# Antibody replacements at a bacterial metallothionein interface

The target is a bacterial metallothionein: MDNIELESELTCPECGHQVVETMPVDRCQFYYECEGCGALLRPKPGDCCVFCSFGTVPCPPIQQARAEGREGGCCS

The starting antibody Fv, numbered sequentially along each chain: VH: QVQLVQSGAEVKKPGASVKVSCKAFGYIFTWYVMHWVRQAPGQGLEWVGWIDPRGGLTNYAQKFQGRVTMTRDTSISTAYMELSRLRSDDTAVYYCAREDGDEVYNYAMGYWGQGTMVTVSS VL: DIQMTQSPSSVSASVGDRVTIACRASQSIRNYLNWYQQRPGKAPQLLIYAASTLESGVPSRFSGSGSGTDFTLTINSLQPEDFATYYCQQSSSLRATFGGGTKLEIK

Predicted starting complex, target first:
């Protein structure tokens, strides 16, 4: 699947800090410590990873599932 | 109405294992983390761990690492906690509790099961 | 792990009294602090999350305050159903921890 985006810009819902991260290709990232304020981010209900909740691009496993026509379930 | 229904009371001998179930109703089971919390008779609440039912990711309190295993069956919206090599001081009521997560700062345990009494005695 | 210290461990009070219960974290937990009520023989119930936000259905006589490391639960005009044990709990880290509890008894 050559159309998978590996970079996503996270926006902290607490402080608004933005950072571009390279996402894991083979797993969903469950938590992230904000570099701006130290808040511990976890996915919103219904999302499988922090990038799905707070990023500009969902995590690679979700992108792959959608590209293959599967419903937007969480990783694994 | 969110509801968590746990399996019935268990009596075990030292050295045995116990597996407690927690069936979820009234919400999308895979959307929320499930905690397990225990309370020995006359004692306070003690966090055992959590499971994220989406992918099965777990995190356990250090004192239970190596003895506890949390699993789930998403097809029946049920979480499980198994505690092995039981000792008398594992006697407690074991609760499942669903974590909220609808907003930042709200990771409280908003919904609790009725509790499962596990008694470990010779 | 983040240690949570509650004080007092017990308190005796009468219906109509005002009671305060303190909770201290071993490091800053911002406002990731939750309060639970547990009546005898029952499962805990969430009262307050995010340090000061009342859970739906909780009477307004309950209030929470604090941020960082020091937090307070206040019960104004105690009612008979408020005699219970109260726990604070931090959700700042992925490993939750509870305070030791405060038992509120009828005088």
């Amino acid at each position: 699947m050559d159309n998978i985006e590996l970079e996503s810009e996270l926006t902290c819902p607490e402080c608004g800090h933005q950072v571009v991260e390279t996402m894991p290709v083979d797993r969903c990232q469950f938590y992230y410590e904000c570099e701006g304020c130290g808040a511990l981010l976890r996915p919103k209900p219904g999302d499988c990873c922090v990038f799905c909740s707070f990023g500009t691009v969902p995590c690679p496993p979700i992108q792959q599932a959608r590209a293959e026509g599967r419903e937007g379930g969480c990783c694994s | 109405q969110v509801q968590l229904v746990q399996s019935g009371a268990e009596v075990k001998k030292p050295g045995a294992s116990v597996k407690v179930s927690c069936k979820a109703f009234g919400y999308i089971f895979t959307w929320y983390v499930m905690h397990w919390v225990r309370q020995a008779p006359g004692q306070g609440l003690e966090w055992v761990g959590w499971i994220d039912p989406r992918g099965g990711l777990t995190n356990y309190a250090q004192k239970f690492q190596g003895r506890v295993t949390m699993t789930r069956d998403t097809s029946i919206s049920t979480a499980y906690m198994e505690l092995s090599r039981l000792r008398s001081d594992d006697t407690a009521v074991y609760y499942c509790a669903r974590e909220d997560g609808d907003e930042v700062y709200n990771y409280a345990m908003g919904y609790w099961g009725q509790g499962t009494m596990v008694t470990v005695s010779s | 792990d983040i240690q949570m210290t509650q004080s007092p461990s017990s308190v005796s009070a009468s219906v109509g009294d005002r009671v305060t219960i303190a909770c201290r974290a071993s490091q800053s937990i911002r406002n990731y602090l939750n309060w639970y009520q547990q009546r005898p023989g029952k499962a805990p119930q969430l009262l307050i999350y995010a340090a000061s936000t009342l859970e739906s259905g909780v009477p307004s006589r309950f209030s929470g305050s604090g941020s960082g490391t020091d937090f307070t639960l206040t019960i104004n005009s105690l009612q008979p159903e408020d005699f219970a044990t109260y726990y604070c709990q931090q959700s700042s880290s992925l490993r939750a921890t509870f305070g030791g509890g405060t038992k509120l008894e009828i005088k």

All structures and binding effects described here are computed, not measured.

## Loops facing target F30, L40 and P45

Problem: What does heavy-chain W31→L/D102→S with light-chain L94→V do?

Solution: Predicted affinity is far lower, so the starting design stays. Originally, heavy-chain W31 rests on target P45 and G46, heavy-chain D102 grazes target P45, and light-chain L94 meets target Y31 and L40. Smaller side chains may cover these patches poorly, but the variant cannot be placed reliably.

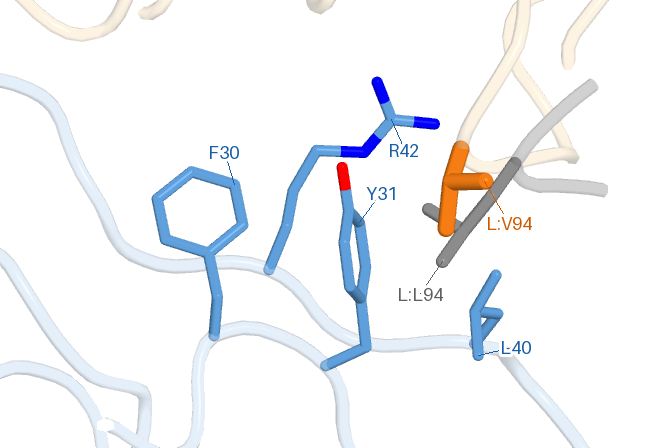
Light-chain L94→V is shown near target Y31 and L40, with the old side chain gray, the new orange and the target blue. Throughout, dashed lines are the polar contacts of just the one model drawn; the text goes by what most predictions agree on, which may be fewer bonds.

Problem: How does heavy-chain Y32→F/R54→N/G55→R fare?

Solution: Predicted affinity is about unchanged, and nothing is kept. F32 still meets target P45. N54 gives up a hydrogen bond to the target D47 backbone and packing against C48, while R55 gains target F30 and a hydrogen bond to the C48 backbone. Gains and losses may cancel.

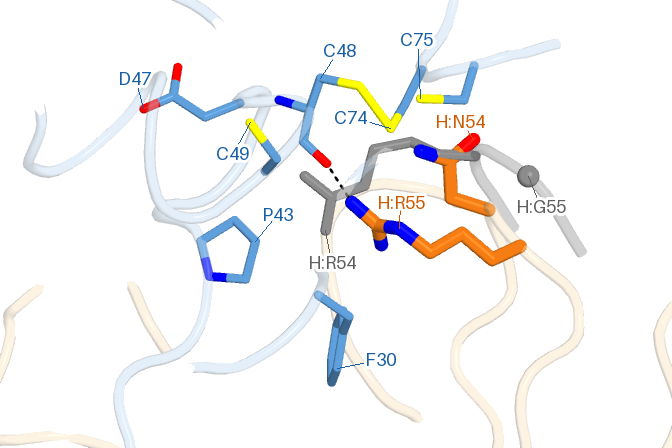
Heavy-chain R54→N/G55→R is shown with target F30, D47 and C48.

Problem: What follows from heavy-chain G55→F/E103→V with light-chain S93→P?

Solution: This is a poorer predicted binder. Of the original residues, only light-chain S93 even brushes the target, at L40. With no dependable model of the variant complex, the decline is unexplained.

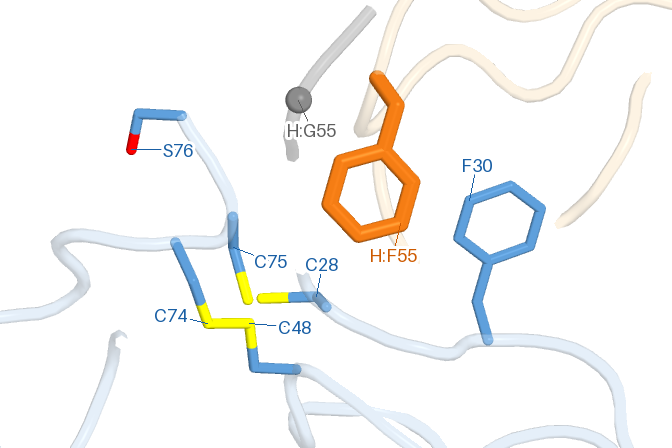
Heavy-chain G55→F is shown with target C28, F30 and C48.

## The heavy chain at target C48 and R42

Problem: How does heavy-chain R54→M/V104→P/Y107→V compare with the start?

Solution: The modelled interaction gets stronger, making this the best design so far. M54 loses the hydrogen bond to target D47 but lies against G46, C48 and C74. Where V104 made only glancing contact, P104 meets target P13, R42 and F54 and forms a backbone hydrogen bond with R42, perhaps because proline steadies the loop. V107 still touches target R42. No replacement can be credited alone.

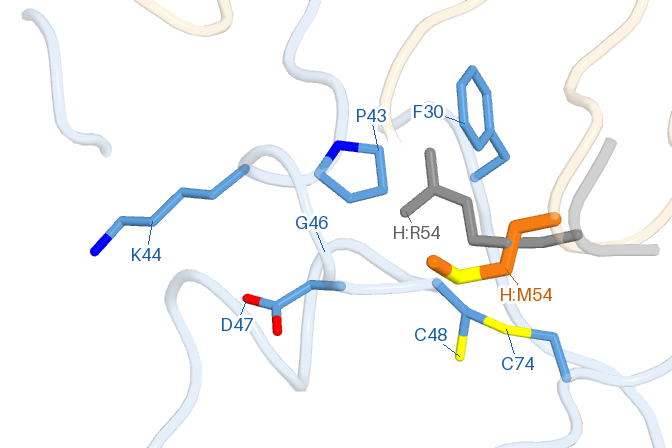
Heavy-chain R54→M is shown with target G46, D47, C48 and C74.

Problem: What happens on adding heavy-chain V33→P/G55→I/V107→F?

Solution: The set is predicted to destabilize the complex greatly. Position 33 trades target F30 for R42, I55 reaches target F30, and F107 adds target L40. Light-chain Y32 loses its hydrogen bond to target E14. Proline or the added bulk may strain the loops despite the new contacts.

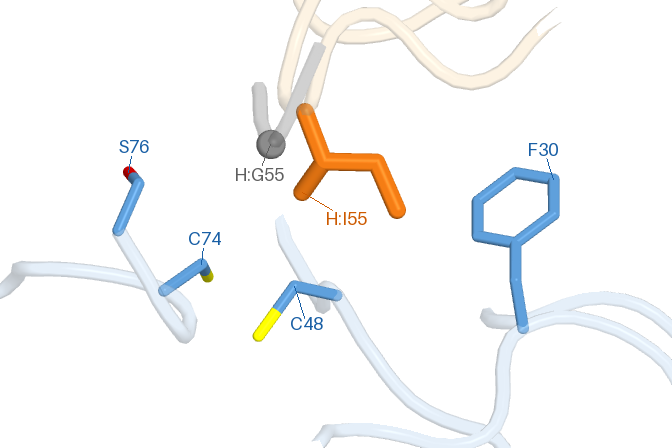
Heavy-chain G55→I is shown with target F30 and C48.

Problem: What about heavy-chain G55→L/L57→E with light-chain L94→I?

Solution: Predicted affinity is higher, and all three carry forward. Heavy-chain L55 settles against target C28 and C48, which glycine left uncovered, plausibly burying nonpolar surface. Heavy-chain E57 largely leaves target F30, and light-chain I94 keeps target Y31 and L40. The gain comes although heavy-chain P104 loses its backbone hydrogen bond.

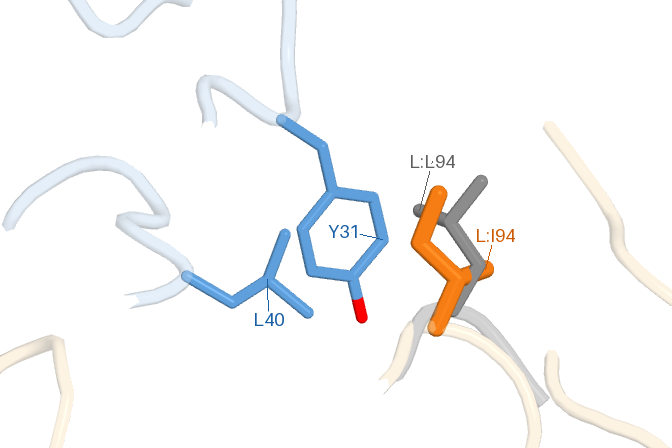
Light-chain L94→I is shown with target Y31 and L40.

## The patches around target E14 and F30

Problem: What is the effect of heavy-chain D52→L/Y105→N with light-chain S92→G?

Solution: The variant is a far poorer predicted binder. Heavy-chain Y105 spans target P13, E14 and L41, whereas the small N105 scarcely reaches E14. The other replaced positions keep their contacts, so the missing ring is the likeliest cause.

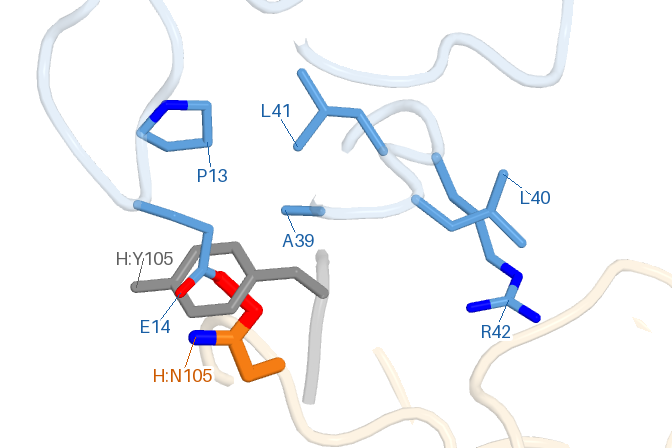
Heavy-chain Y105→N is shown with target P13, E14 and L41.

Problem: How does heavy-chain V33→P/D52→N/L55→I perform?

Solution: The modelled interaction gets weaker. Positions 33 and 52 stay on target F30, but I55 exchanges target C28 and C48 for C75. Branching nearer the backbone may fit less well, though the proline could also contribute.

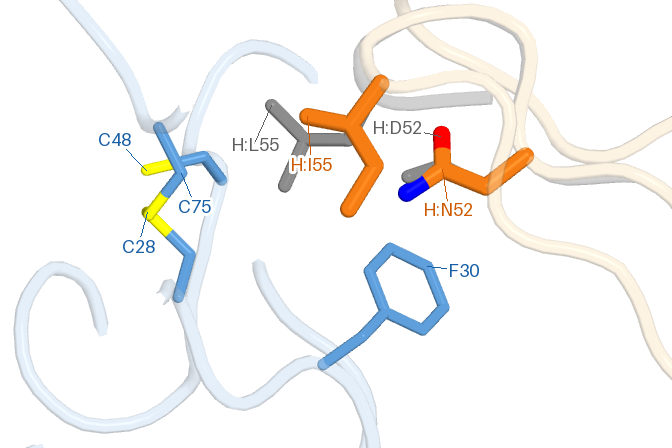
Heavy-chain D52→N/L55→I is shown with target C28, F30, C48 and C75.

Problem: What comes of heavy-chain Y32→L/Y105→F with light-chain I94→L?

Solution: Predicted affinity is lower. Heavy-chain F105 preserves the ring's contacts, but heavy-chain L32 nearly loses target P45 and light-chain L94 lets go of target L40. Thinner packing may be responsible; the role of the Y105 hydroxyl is not isolated.

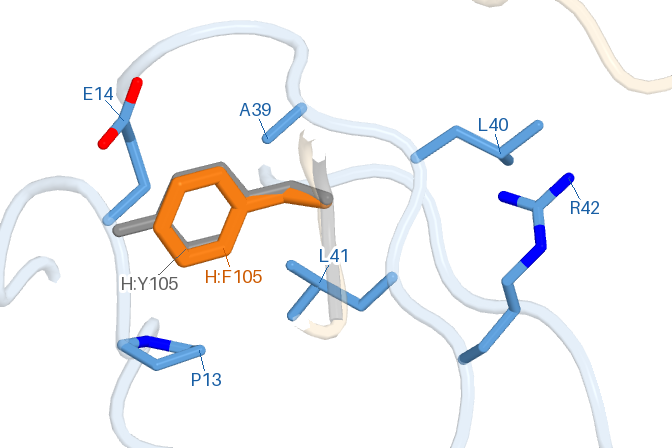
Heavy-chain Y105→F is shown with target P13, E14 and L41.

Problem: What does heavy-chain L55→M/Y105→K with light-chain S92→R do?

Solution: It is predicted to destabilize the complex markedly. Heavy-chain M55 keeps target C28 and C48, and light-chain R92 gains a salt bridge to target E33 and a hydrogen bond to the G38 backbone. However, heavy-chain K105 loses target P13 and L41 and only skims E14. New polar contacts apparently cannot make up for the ring.

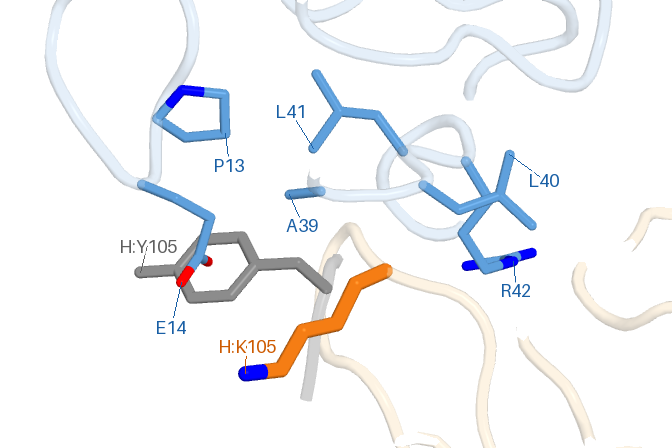
Heavy-chain Y105→K is shown with target P13, E14 and L41.

## Around target Y31 and the stretch from L40 to G46

Problem: How does heavy-chain V33→P/D52→N/V107→F compare with the best design so far?

Solution: It is a poorer predicted binder. P33 loosens the contact with target F30, while N52 and F107 retain target F30 and R42, respectively. Every variant with heavy-chain P33 declines, which suggests, without proving, that proline is unsuitable there.

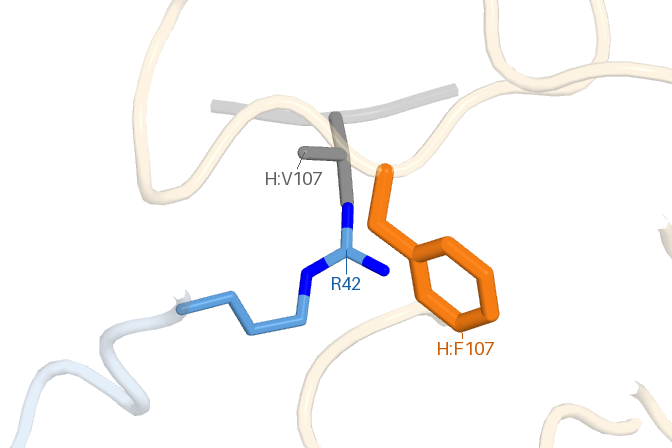
Heavy-chain V107→F is shown with target R42.

Problem: What results from heavy-chain W31→S/Y32→F/W50→Y?

Solution: Predicted affinity is much lower. S31 hardly reaches target P45 and G46, while F32 keeps target P45 and Y50 keeps target Y31. Aromatic faces pack well against proline, so losing heavy-chain W31 is a plausible cause.

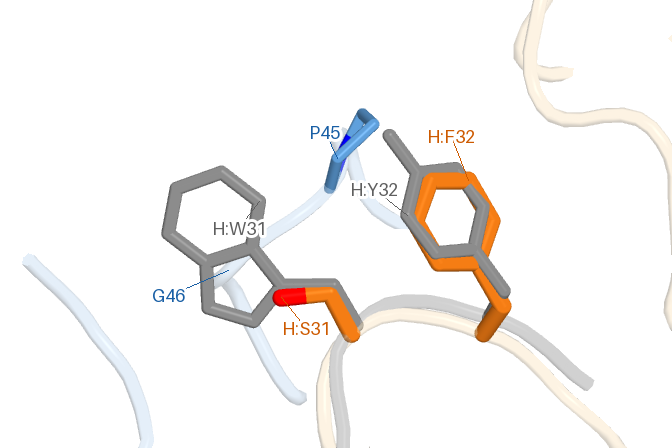
Heavy-chain W31→S/Y32→F is shown with target P45 and G46.

Problem: How does heavy-chain W50→Y/V107→D with light-chain I94→L fare?

Solution: The modelled interaction gets far weaker. The outgoing residues touch target Y31, R42 and L40. Aspartate might seem a natural partner for target R42, but heavy-chain E99 already fills that role, and burying another charge could be costly. This is conjecture, as no trustworthy arrangement emerges.

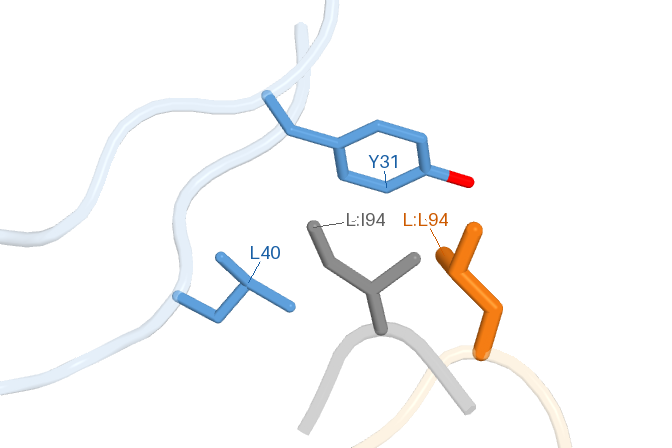
Light-chain I94→L is shown with target Y31 and L40.

Problem: What is the effect of heavy-chain D52→N/E57→L/V107→L?

Solution: The variant is a better predicted binder and becomes the best design so far. N52 keeps target F30, L57 only brushes target C28 and F30, and L107 stays on target R42. Elsewhere, the backbones of heavy-chain W31 and P104 gain hydrogen bonds to target R42. Removing two negative charges or refining the fit at 107 may help, but these effects cannot be separated.

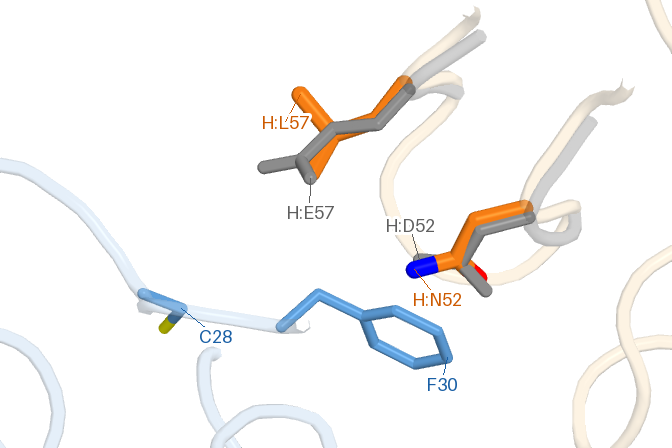
Heavy-chain D52→N/E57→L is shown with target C28 and F30.

Problem: What follows from heavy-chain P104→L/Y105→R with light-chain R30→P?

Solution: Predicted affinity is far lower. Heavy-chain L104 loses target F54 and the backbone bond to R42. Heavy-chain R105 forms a salt bridge with target E14 but abandons P13, A39 and L41. Light-chain P30 loses arginine's hold on target C37 and G38. The antibody shifts and heavy-chain N106 loses its hydrogen bonds to target L40, suggesting widespread disruption.

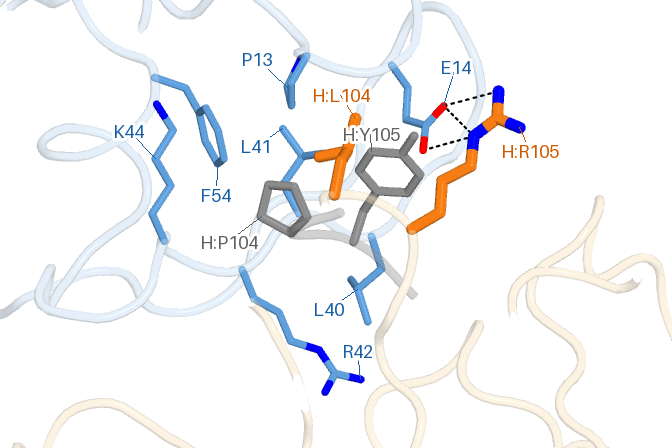
Heavy-chain P104→L/Y105→R is shown with target P13, E14, L41, R42 and F54.

## The whole interface

The best design overall carries heavy-chain D52→N/R54→M/G55→L/V104→P/Y107→L and light-chain L94→I, with heavy-chain 57 back at leucine. Its predicted affinity is far higher than the starting design's.

Its sequence: VH: QVQLVQSGAEVKKPGASVKVSCKAFGYIFTWYVMHWVRQAPGQGLEWVGWINPMLGLTNYAQKFQGRVTMTRDTSISTAYMELSRLRSDDTAVYYCAREDGDEPYNLAMGYWGQGTMVTVSS VL: DIQMTQSPSSVSASVGDRVTIACRASQSIRNYLNWYQQRPGKAPQLLIYAASTLESGVPSRFSGSGSGTDFTLTINSLQPEDFATYYCQQSSSIRATFGGGTKLEIK

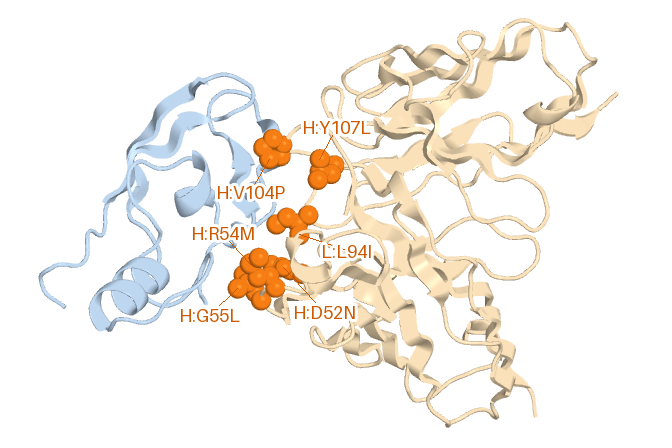
The final complex shows the target in pale blue and the binder in pale orange, with side chains that differ from the start as orange spheres.

The predictions favor an interface centered on target R42, which meets an acid at heavy-chain 99, the backbones of heavy-chain W31 and P104, and a medium aliphatic side chain at heavy-chain 107. They favor heavy-chain aromatic rings: Y105 over target P13, E14 and L41, W31 and Y32 at target P45, and W50 at target Y31. Nonpolar heavy-chain M54 and L55 cover target C48, and light-chain I94 covers target Y31 and L40. Heavy-chain N106 and light-chain R30 hydrogen-bond to the target backbone.

The predictions disfavor small or charged residues at heavy-chain 105, smaller ones at 31, proline at 33, isoleucine at 55, and phenylalanine or aspartate at 107. Because the replacements always come in groups, each preference remains an inference.